# Reviewing a minibinder at the strands and loops of a polyketide cyclase

A cysteine sits on one strand of the target, a polyketide cyclase from Actinomycetes, with a glutamate as its neighbor. The surrounding site combines arginines, hydrophobic strand residues and a proline-containing loop, and an 87-residue minibinder faces it with two helices. Every structure and binding effect described here comes from computation, with nothing measured.

Target sequence: MTQVHECCELGASVHQVWRLVADFGGFVEMLVASRDGTVRTRGAGIGMLRTVTVDGECMVERLDEIDEEQWRTRYSMIMTGPFPVADYRATITLHPLGENRCALSWVGSFIPVGANESDAAAAVRSVYSEGMALMRGRFGS

Starting binder sequence: MFDEFGPDVLELMEATVKRYKRKADRGELTPGEFEIQKHNLVEFLNFMLPDKPELVERYRKQVYEDPGFSMASMVEIVAKVRKIVEA

Computed backbone of the complex, before any changes:
């Protein structure tokens, strides 16, 4: 089981950032917008799906946990598209750092498929790093 | 809510296996990419056929144990899944 963990600080309150993070479709729409990606959602709450189409690839992900008290979401992949992973699960957690600041933690765990561990981890880390750059651009750092 | 999502996932998987088959036909599919798509197909089968575990296991054995398994085999399996869910 391979794990990737990325963290960044954001120049916005945990409540402001949570509005986006807790929007299961909208969070990924923001992540893929510059690449003309699209996201469709089905259902609501735990068990809902988001279908992500970007660069000719399709991923399907399920919301496994949303915890408003802990500022935490968890999700998993049903269809991994081009990613070299199996049994992928991820957790995003926000931590208040004061009135105008919070930290975002993004942890993924998976089994490498079709690539060695280093290359699979790099593919996942690239997604987290790009996402955090977009979050810093949106909310400040 | 699962039943409402089945047609969308099926359509996406059909497009995906056909695209990767074209990539294989052009000699552009890497072994790693093929392994990833085998995994995706097995997860798709689990998602689409939760009430048919014996059939899913039969397809899973074909995916991992048939030395002739190919992207064309995946296209055929996804087509069979469509017939099953539309029956």
């Amino acid at each position: 089981m391979t794990q990737v963990h990325e963290c960044c600080e954001l120049g916005a309150s945990v409540h402001q950032v949570w509005r986006l993070v807790a929007d299961f479709g909208g969070f990924v729409e923001m992540l893929v917008a510059s690449r003309d990606g699209t996201v469709r959602t089905r259902g609501a709450g735990i068990g809902m799906l988001r279908t992500v189409t970007v660069d000719g690839e399709c991923m399907v992900e399920r919301l496994d946990e949303i915890d408003e008290e802990q500022w935490r979401t968890r999700y998993s992949m049903i269809m991994t598209g081009p990613f070299p992973v199996a049994d992928y699960r991820a957790t995003i957690t926000l931590h208040p750092l004061g009135e105008n600041r919070c930290a975002l933690s993004w942890v993924g765990s998976f089994i490498p498929v079709g690539a060695n561990e280093s290359d699979a981890a790099a593919a996942v880390r690239s997604v987290y790093s790009e996402g955090m750059a977009l979050m810093r651009g949106r909310f400040g750092s | 809510m699962f039943d409402e999502f089945g047609p969308d996932v099926l359509e996406l998987m059909e497009a995906t296996v056909k695209r990767y088959k074209r990539k294989a036909d052009r000699g552009e599919l890497t072994p790693g990419e093929f392994e990833i798509q085998k995994h995706n197909l097995v997860e798709f089968l689990n998602f689409m056929l939760p009430d048919k575990p014996e059939l899913v296991e039969r397809y899973r054995k074909q995916v991992y144990e048939d030395p002739g398994f190919s992207m064309a085999s995946m296209v055929e399996i996804v087509a069979k899944v469509r017939k099953i869910v539309e029956a």

At the outset, binder helix 1 runs from the target's R40 and R42 to its E57 and C58, while helix 2 lies along the target's I78 and the loop that follows. Each step makes one change to the baseline, meaning the best design so far.

## Helix 1 at the target's G56, E57 and C58

Step 1 makes R19V, which is predicted to harm binding. From helix 1, the binder's R19 forms a salt bridge with the target's E57 and a hydrogen bond to the backbone of G56. Valine is short and uncharged, can supply neither, and finds no lasting contact. The position appears to need reach and a polar tip, and R19 stays.

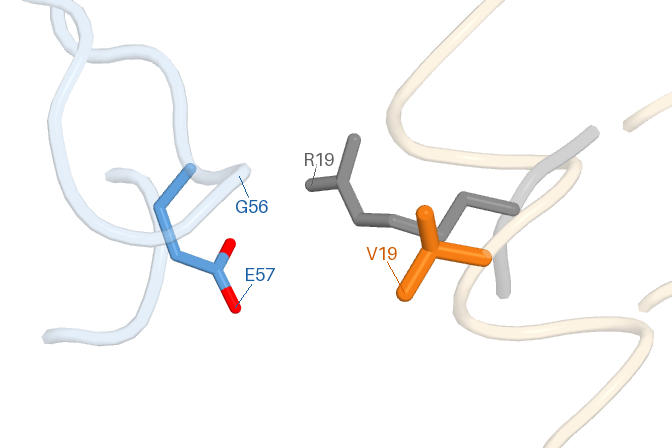
R19V beside the target's G56 and E57, with the old side chain in gray, the new one in orange and target residues in blue. The close-ups each come from a single predicted structure, whose polar contacts are dashed; only those that persist from model to model count as bonds in the text.

Step 2 sets the L12A variant against the baseline, and its predicted binding is superior. The leucine, in helix 1, rests on the target's T51 and C58, whereas alanine touches only C58. Elsewhere, the binder's D3 gains packing and a salt bridge with the target's R42, and its F5 reaches R40, while its M13 leaves M79 and its I36 leaves F83 and V113. This redistribution suggests that the helix settles differently without the leucine. L12A is carried forward.

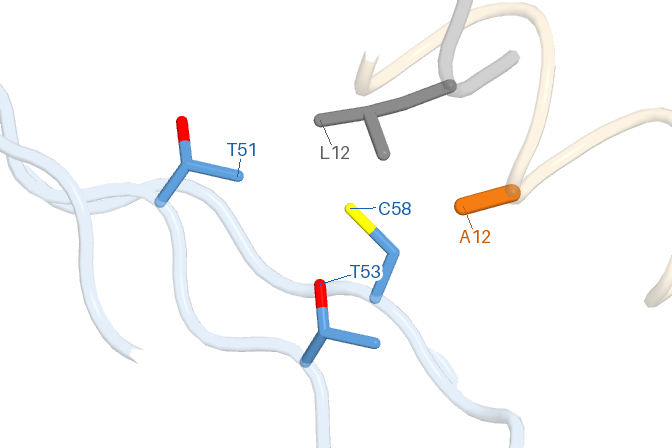
L12A with the target's T51, T53 and C58.

Step 3 tries A12N, a variant predicted to bind less avidly than the baseline. Asparagine still touches the target's C58, but the binder's D3 loses its hold on R42 and its F47 loses V60. A polar amide held close to the helix may be a poor match for the cysteine surface. Alanine is kept.

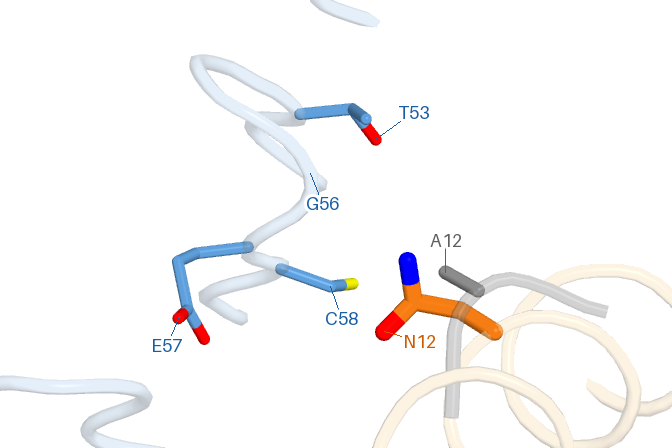
A12N with the target's T53, G56, E57 and C58.

## The proline loop and the two ends of the helix 1 contact

Step 4 is I36F, and if it goes ahead, the baseline is expected to remain the better binder by far. The isoleucine, in helix 2, lies against the target's P82 and P84. Phenylalanine keeps both and adds V113, yet at the far end of the interface the binder's D3 parts from R42 and its F5 from T51. The ring may fit only by shifting the whole binder, so the extra local contact is no gain. I36 stays.

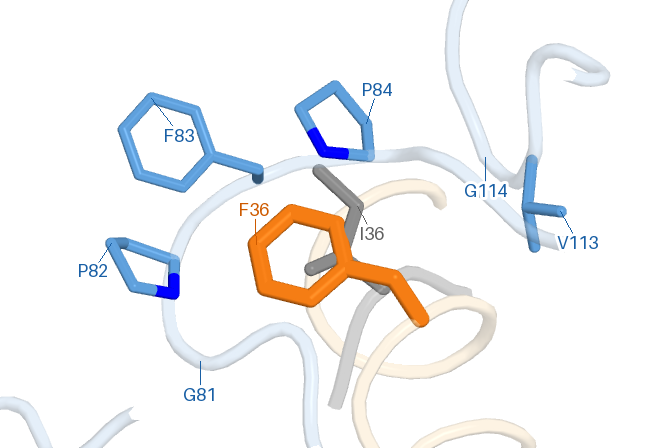
I36F with the target's G81, P82, F83, P84, V113 and G114.

Step 5 makes D3W, and predicted affinity is compromised. The aspartate, in the binder's N-terminal loop, packs and forms a salt bridge with the target's R42, while tryptophan finds no stable partner. The binder's D8 picks up a bridge to R42 and its I36 regains F83 and V113, but its F5 loses R40, T41 and T51. The cost could lie in this wider rearrangement as much as in the missing charge. The change is dropped.

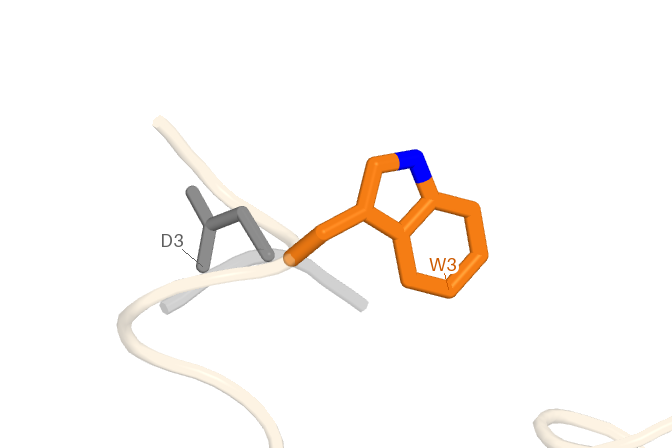
D3W, with the old binder laid onto the new pose and no target residue close enough to draw.

Step 6 swaps T16I into the baseline, which boosts modelled binding. Threonine, in helix 1, hydrogen bonds to the backbone of the target's G56. Isoleucine gives up that bond and lies on E57 and C58, while the binder's D3 stops packing against R42 but keeps its salt bridge. Covering the cysteine and the glutamate's hydrocarbon stem seems to be worth more than the polar contact. The baseline now carries both L12A and T16I.

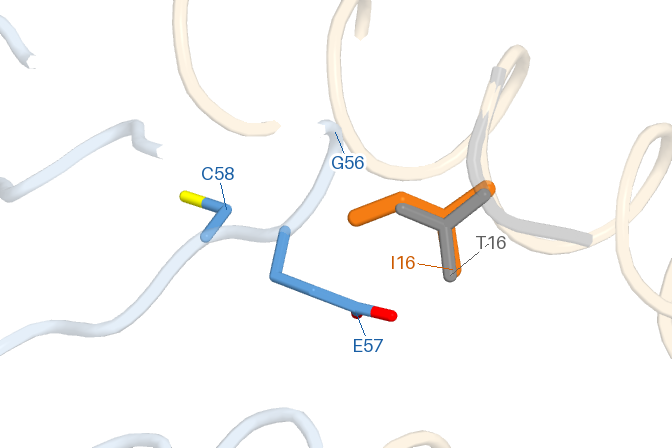
T16I with the target's G56, E57 and C58.

Step 7 introduces D8H, which is computed to be inconsequential for binding. Aspartate, in helix 1, forms a salt bridge with the target's R40. Histidine instead hydrogen bonds to R40 and T53 and leans on R40 and T51. The new contacts plausibly make up for the lost charge pair, but with no net benefit, D8 stays.

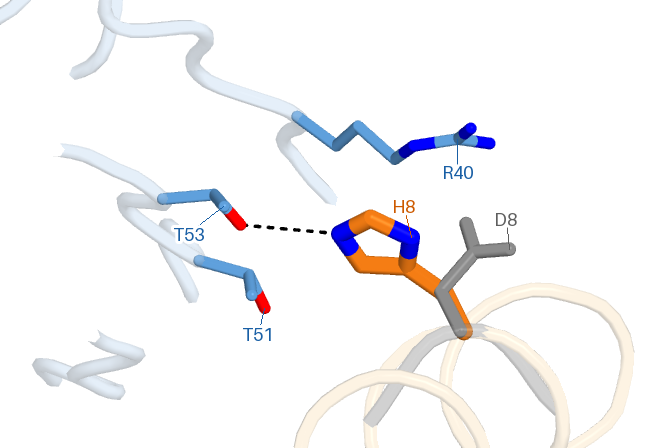
D8H with the target's R40, T51 and T53.

Step 8 compares the A12Q variant with the baseline, and their predicted binding is indistinguishable. Glutamine touches the target's C58 as alanine does, and the binder's M1 gains contact with R42. Size alone therefore cannot explain position 12. Glutamine's longer, flexible chain may move its amide clear in a way asparagine cannot, although the contacts do not settle this and the baseline has changed since that test. A12 remains.

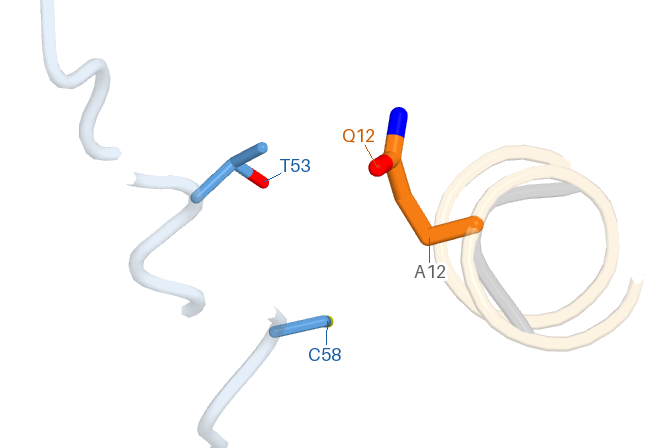
A12Q with the target's T53 and C58.

## Helix 2 along the target's I78 to G81

Step 9 tries E43W, a variant expected to bind far less avidly than the baseline. The glutamate, in helix 2, lies along the target's I78, M79 and T80 and hydrogen bonds to both the backbone and side chain of T80. Tryptophan keeps only I78 and M79. The binder's V9 loses M79, its H39 loses a bond to the V85 backbone, and its N40 stops packing against G81. New contacts from binder D8 to R40, M13 to M79 and Q37 to the G81 backbone do not compensate. The bulky ring probably unsettles its neighbors, and it is not adopted.

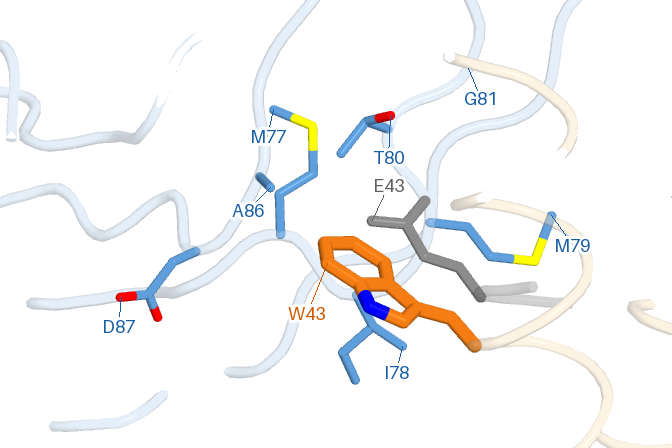
E43W with the target's M77 through G81, A86 and D87.

Step 10 is N40V, and if it goes ahead, the baseline is expected to be matched as a binder. Asparagine, in helix 2, touches the target's G81 and hydrogen bonds to its backbone. Valine retains only the packing, while the binder's E4 gains packing on R42 and its I36 on V113. The hydrogen bond looks dispensable, but with nothing gained, N40 stays.

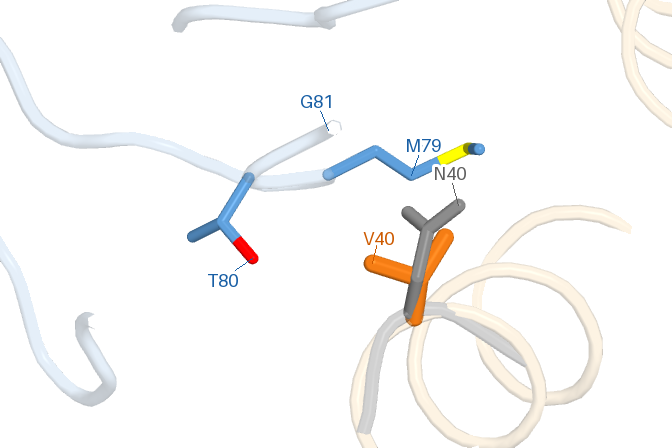
N40V with the target's M79, T80 and G81.

## The binder's N-terminus near the target's R42

Step 11 makes F5Y, leaving predicted affinity essentially unaltered. The phenylalanine, in helix 1, spreads across the target's R40, T41, R42, L49, R50 and T51. Tyrosine keeps all but R50 and adds hydrogen bonds to the backbone and side chain of T51. These bonds may only repay the cost of taking the hydroxyl out of water. F5 is retained.

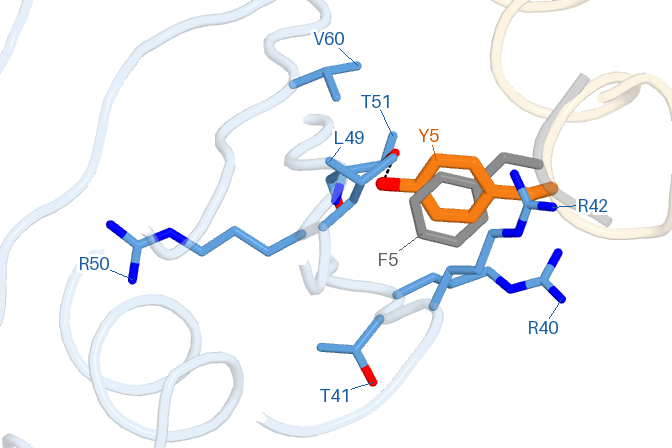
F5Y with the target's R40, T41, R42, L49, R50, T51 and V60.

Step 12 swaps in M1S, which does not appreciably alter modelled binding. The methionine at the tip of the binder only grazes the target's L49, and serine has no persistent contact. There seems to be little to lose here, and the baseline stands.

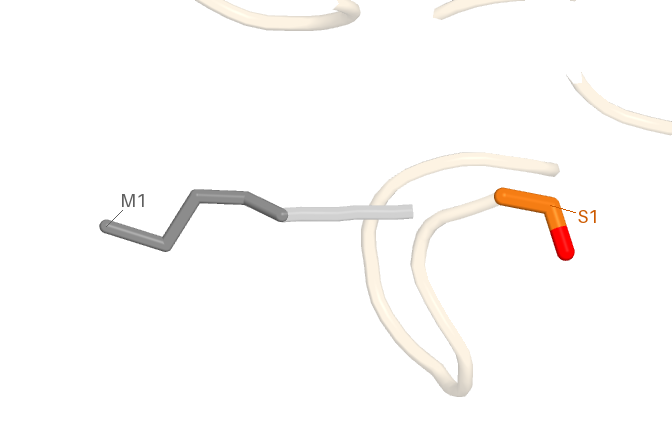
M1S, with the old binder laid onto the new pose and no target residue near enough to show.

Step 13 introduces E4D, which is predicted to be of little consequence for binding. Glutamate, in the N-terminal loop, forms a salt bridge with the target's R42, whereas the shorter aspartate merely brushes R40. A charge pair on a loop may be worth little, particularly when the binder's D3 can serve the same arginine. E4 stays.

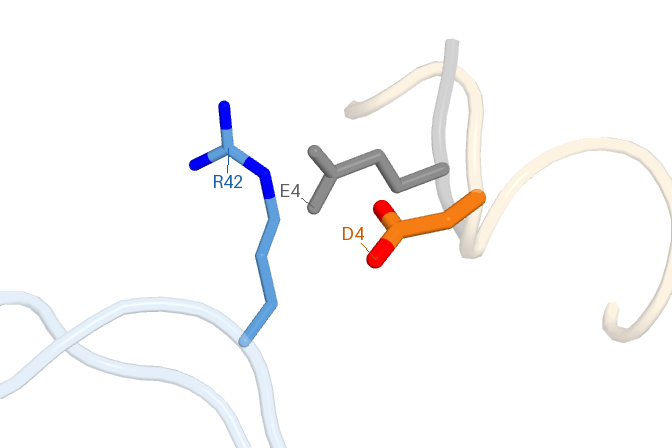
E4D with the target's R42.

## Across the site, from the target's R42 to its proline loop

Step 14 sets the E43A variant against the baseline, and computed binding comes out about the same. Alanine touches only the target's M79, giving up I78 and all of the glutamate's interactions with T80, which the binder's H39 now leans against. Since those hydrogen bonds can go without a penalty, tryptophan's large predicted loss more likely reflects its bulk. The baseline keeps E43.

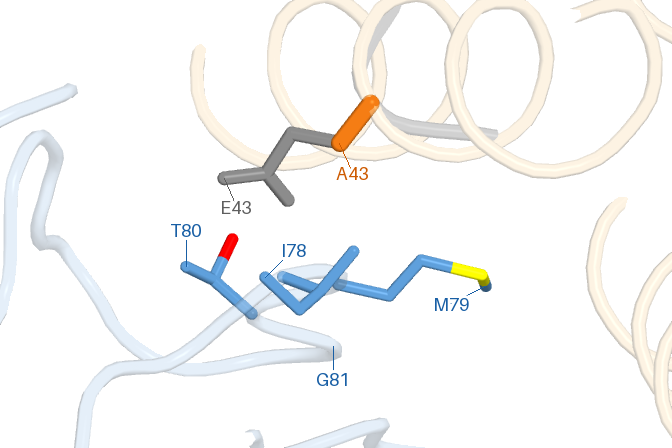
E43A with the target's I78, M79, T80 and G81.

Step 15 tries F5E, a variant predicted to bind about as well as the baseline. The ring's broad footprint shrinks to packing against the target's R42 and a hydrogen bond to T51, and the binder's D3 resumes packing on R42. An acid may suit this arginine-rich patch well enough to offset the lost surface, though it forms no salt bridge. F5 stays, but is evidently more replaceable than its contacts imply.

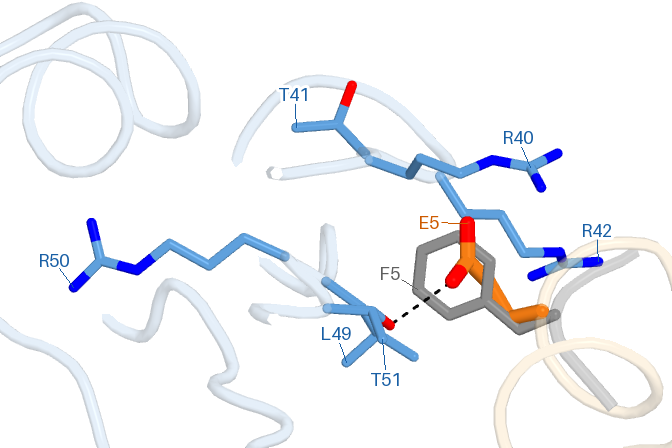
F5E with the target's R40, T41, R42, L49, R50 and T51.

Step 16 is I16R, and if it goes ahead, the baseline is expected to be much the better binder. Isoleucine covers the target's E57 and C58. Arginine forms a salt bridge with E57 and reaches G81 but abandons C58, and the binder's E43 loses I78. As with threonine, a polar interaction seems a poor substitute for nonpolar cover, and the binder's R19 already supplies E57 with a charged partner. I16 is kept.

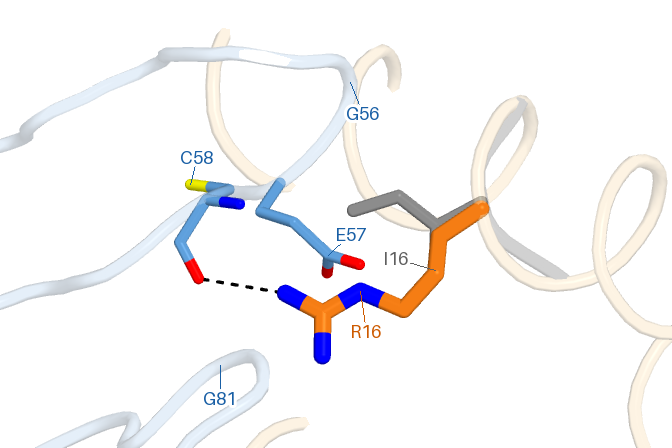
I16R with the target's G56, E57, C58 and G81.

Step 17 makes D3E, and predicted affinity is practically unchanged. The aspartate's salt bridge with the target's R42 disappears and glutamate settles on no partner, while the binder's E4 adds packing against R42. The bridge thus looks optional in this baseline, which suggests that tryptophan's penalty involves more than losing it. D3 remains.

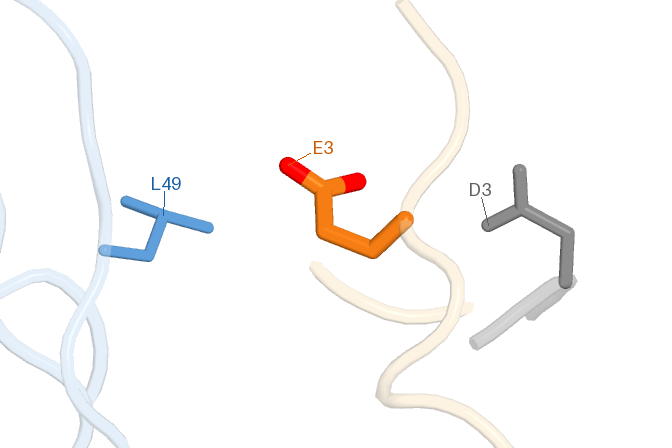
D3E near the target's L49, with the old binder laid onto the new pose.

Step 18 swaps in E43K, with no real effect on modelled binding. Lysine keeps the packing against the target's I78 and M79 but loses T80, which the binder's H39 now touches and whose backbone hydrogen bonds to the binder's N40. Tolerance of a charge reversal supports the reading that shape matters more than charge here. The change is not carried forward.

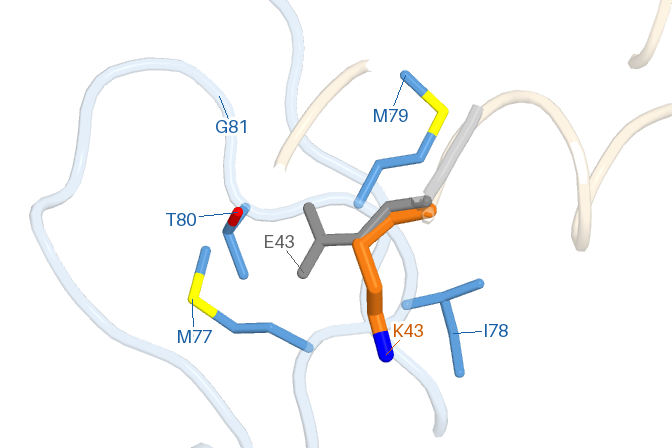
E43K with the target's M77, I78, M79, T80 and G81.

Step 19 introduces I36L, which is predicted to be harmful to binding. Leucine keeps the target's P82 and P84 and adds F83, and the binder's D8 gains packing on R40. However, the binder's I16 loses C58, its Y20 stops packing against E57, and its E43 loses I78. Like phenylalanine, leucine touches more of the loop while contacts elsewhere loosen, so isoleucine's particular branching may help seat the binder. I36 stays.

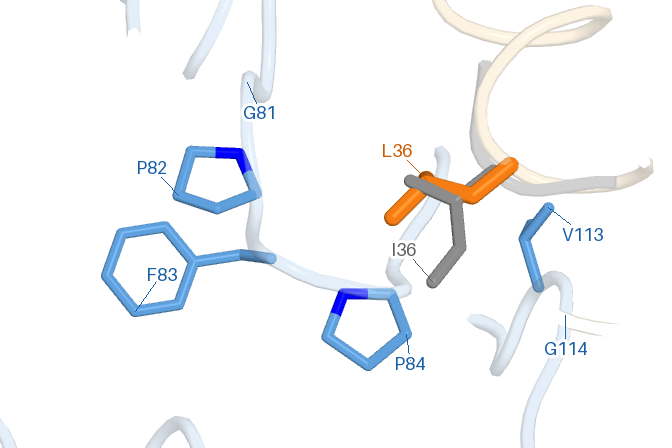
I36L with the target's G81, P82, F83, P84, V113 and G114.

## The whole interface

The best design is the baseline reached at step 6, carrying L12A and T16I. It is predicted to bind far better than the starting design, and its interface is modelled with confidence.

Final binder sequence: MFDEFGPDVLEAMEAIVKRYKRKADRGELTPGEFEIQKHNLVEFLNFMLPDKPELVERYRKQVYEDPGFSMASMVEIVAKVRKIVEA

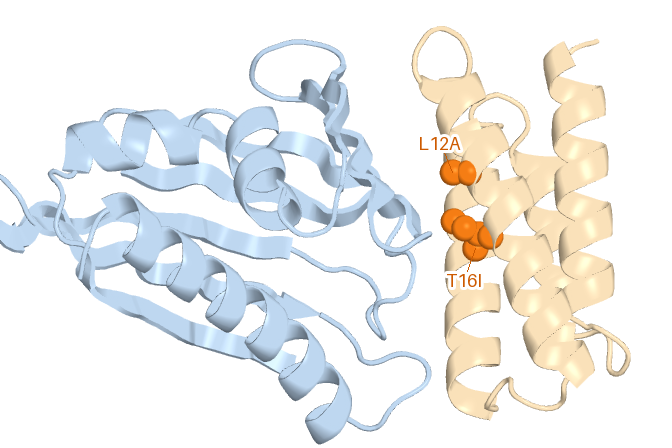
The final complex, with the target in pale blue, the binder in pale orange and the side chains that differ from the start as orange spheres.

The predictions favor compact nonpolar contact around the target's C58, with a charged partner beside it. On the binder, that means alanine at 12, with glutamine tolerated, isoleucine at 16, and arginine at 19 to reach the target's E57 and G56. At the proline loop, they favor isoleucine at binder position 36 over both alternatives tried. The binder's V9, F44 and F47 rest on the patch around the target's M79, and its Y20 and H39 meet E57 and V85 respectively, but none of these is tested by a change.

Binder positions 1, 3, 4, 5, 8, 40 and 43 each accept at least one substitute, even where a salt bridge or hydrogen bond is lost, although these changes are only tested singly. The predictions disfavor leucine or asparagine at 12, threonine and especially arginine at 16, valine at 19, leucine and especially phenylalanine at 36, and tryptophan at 3 and especially 43. Overall, they favor side chains that fit their own patch while leaving the rest of both helices seated on the target.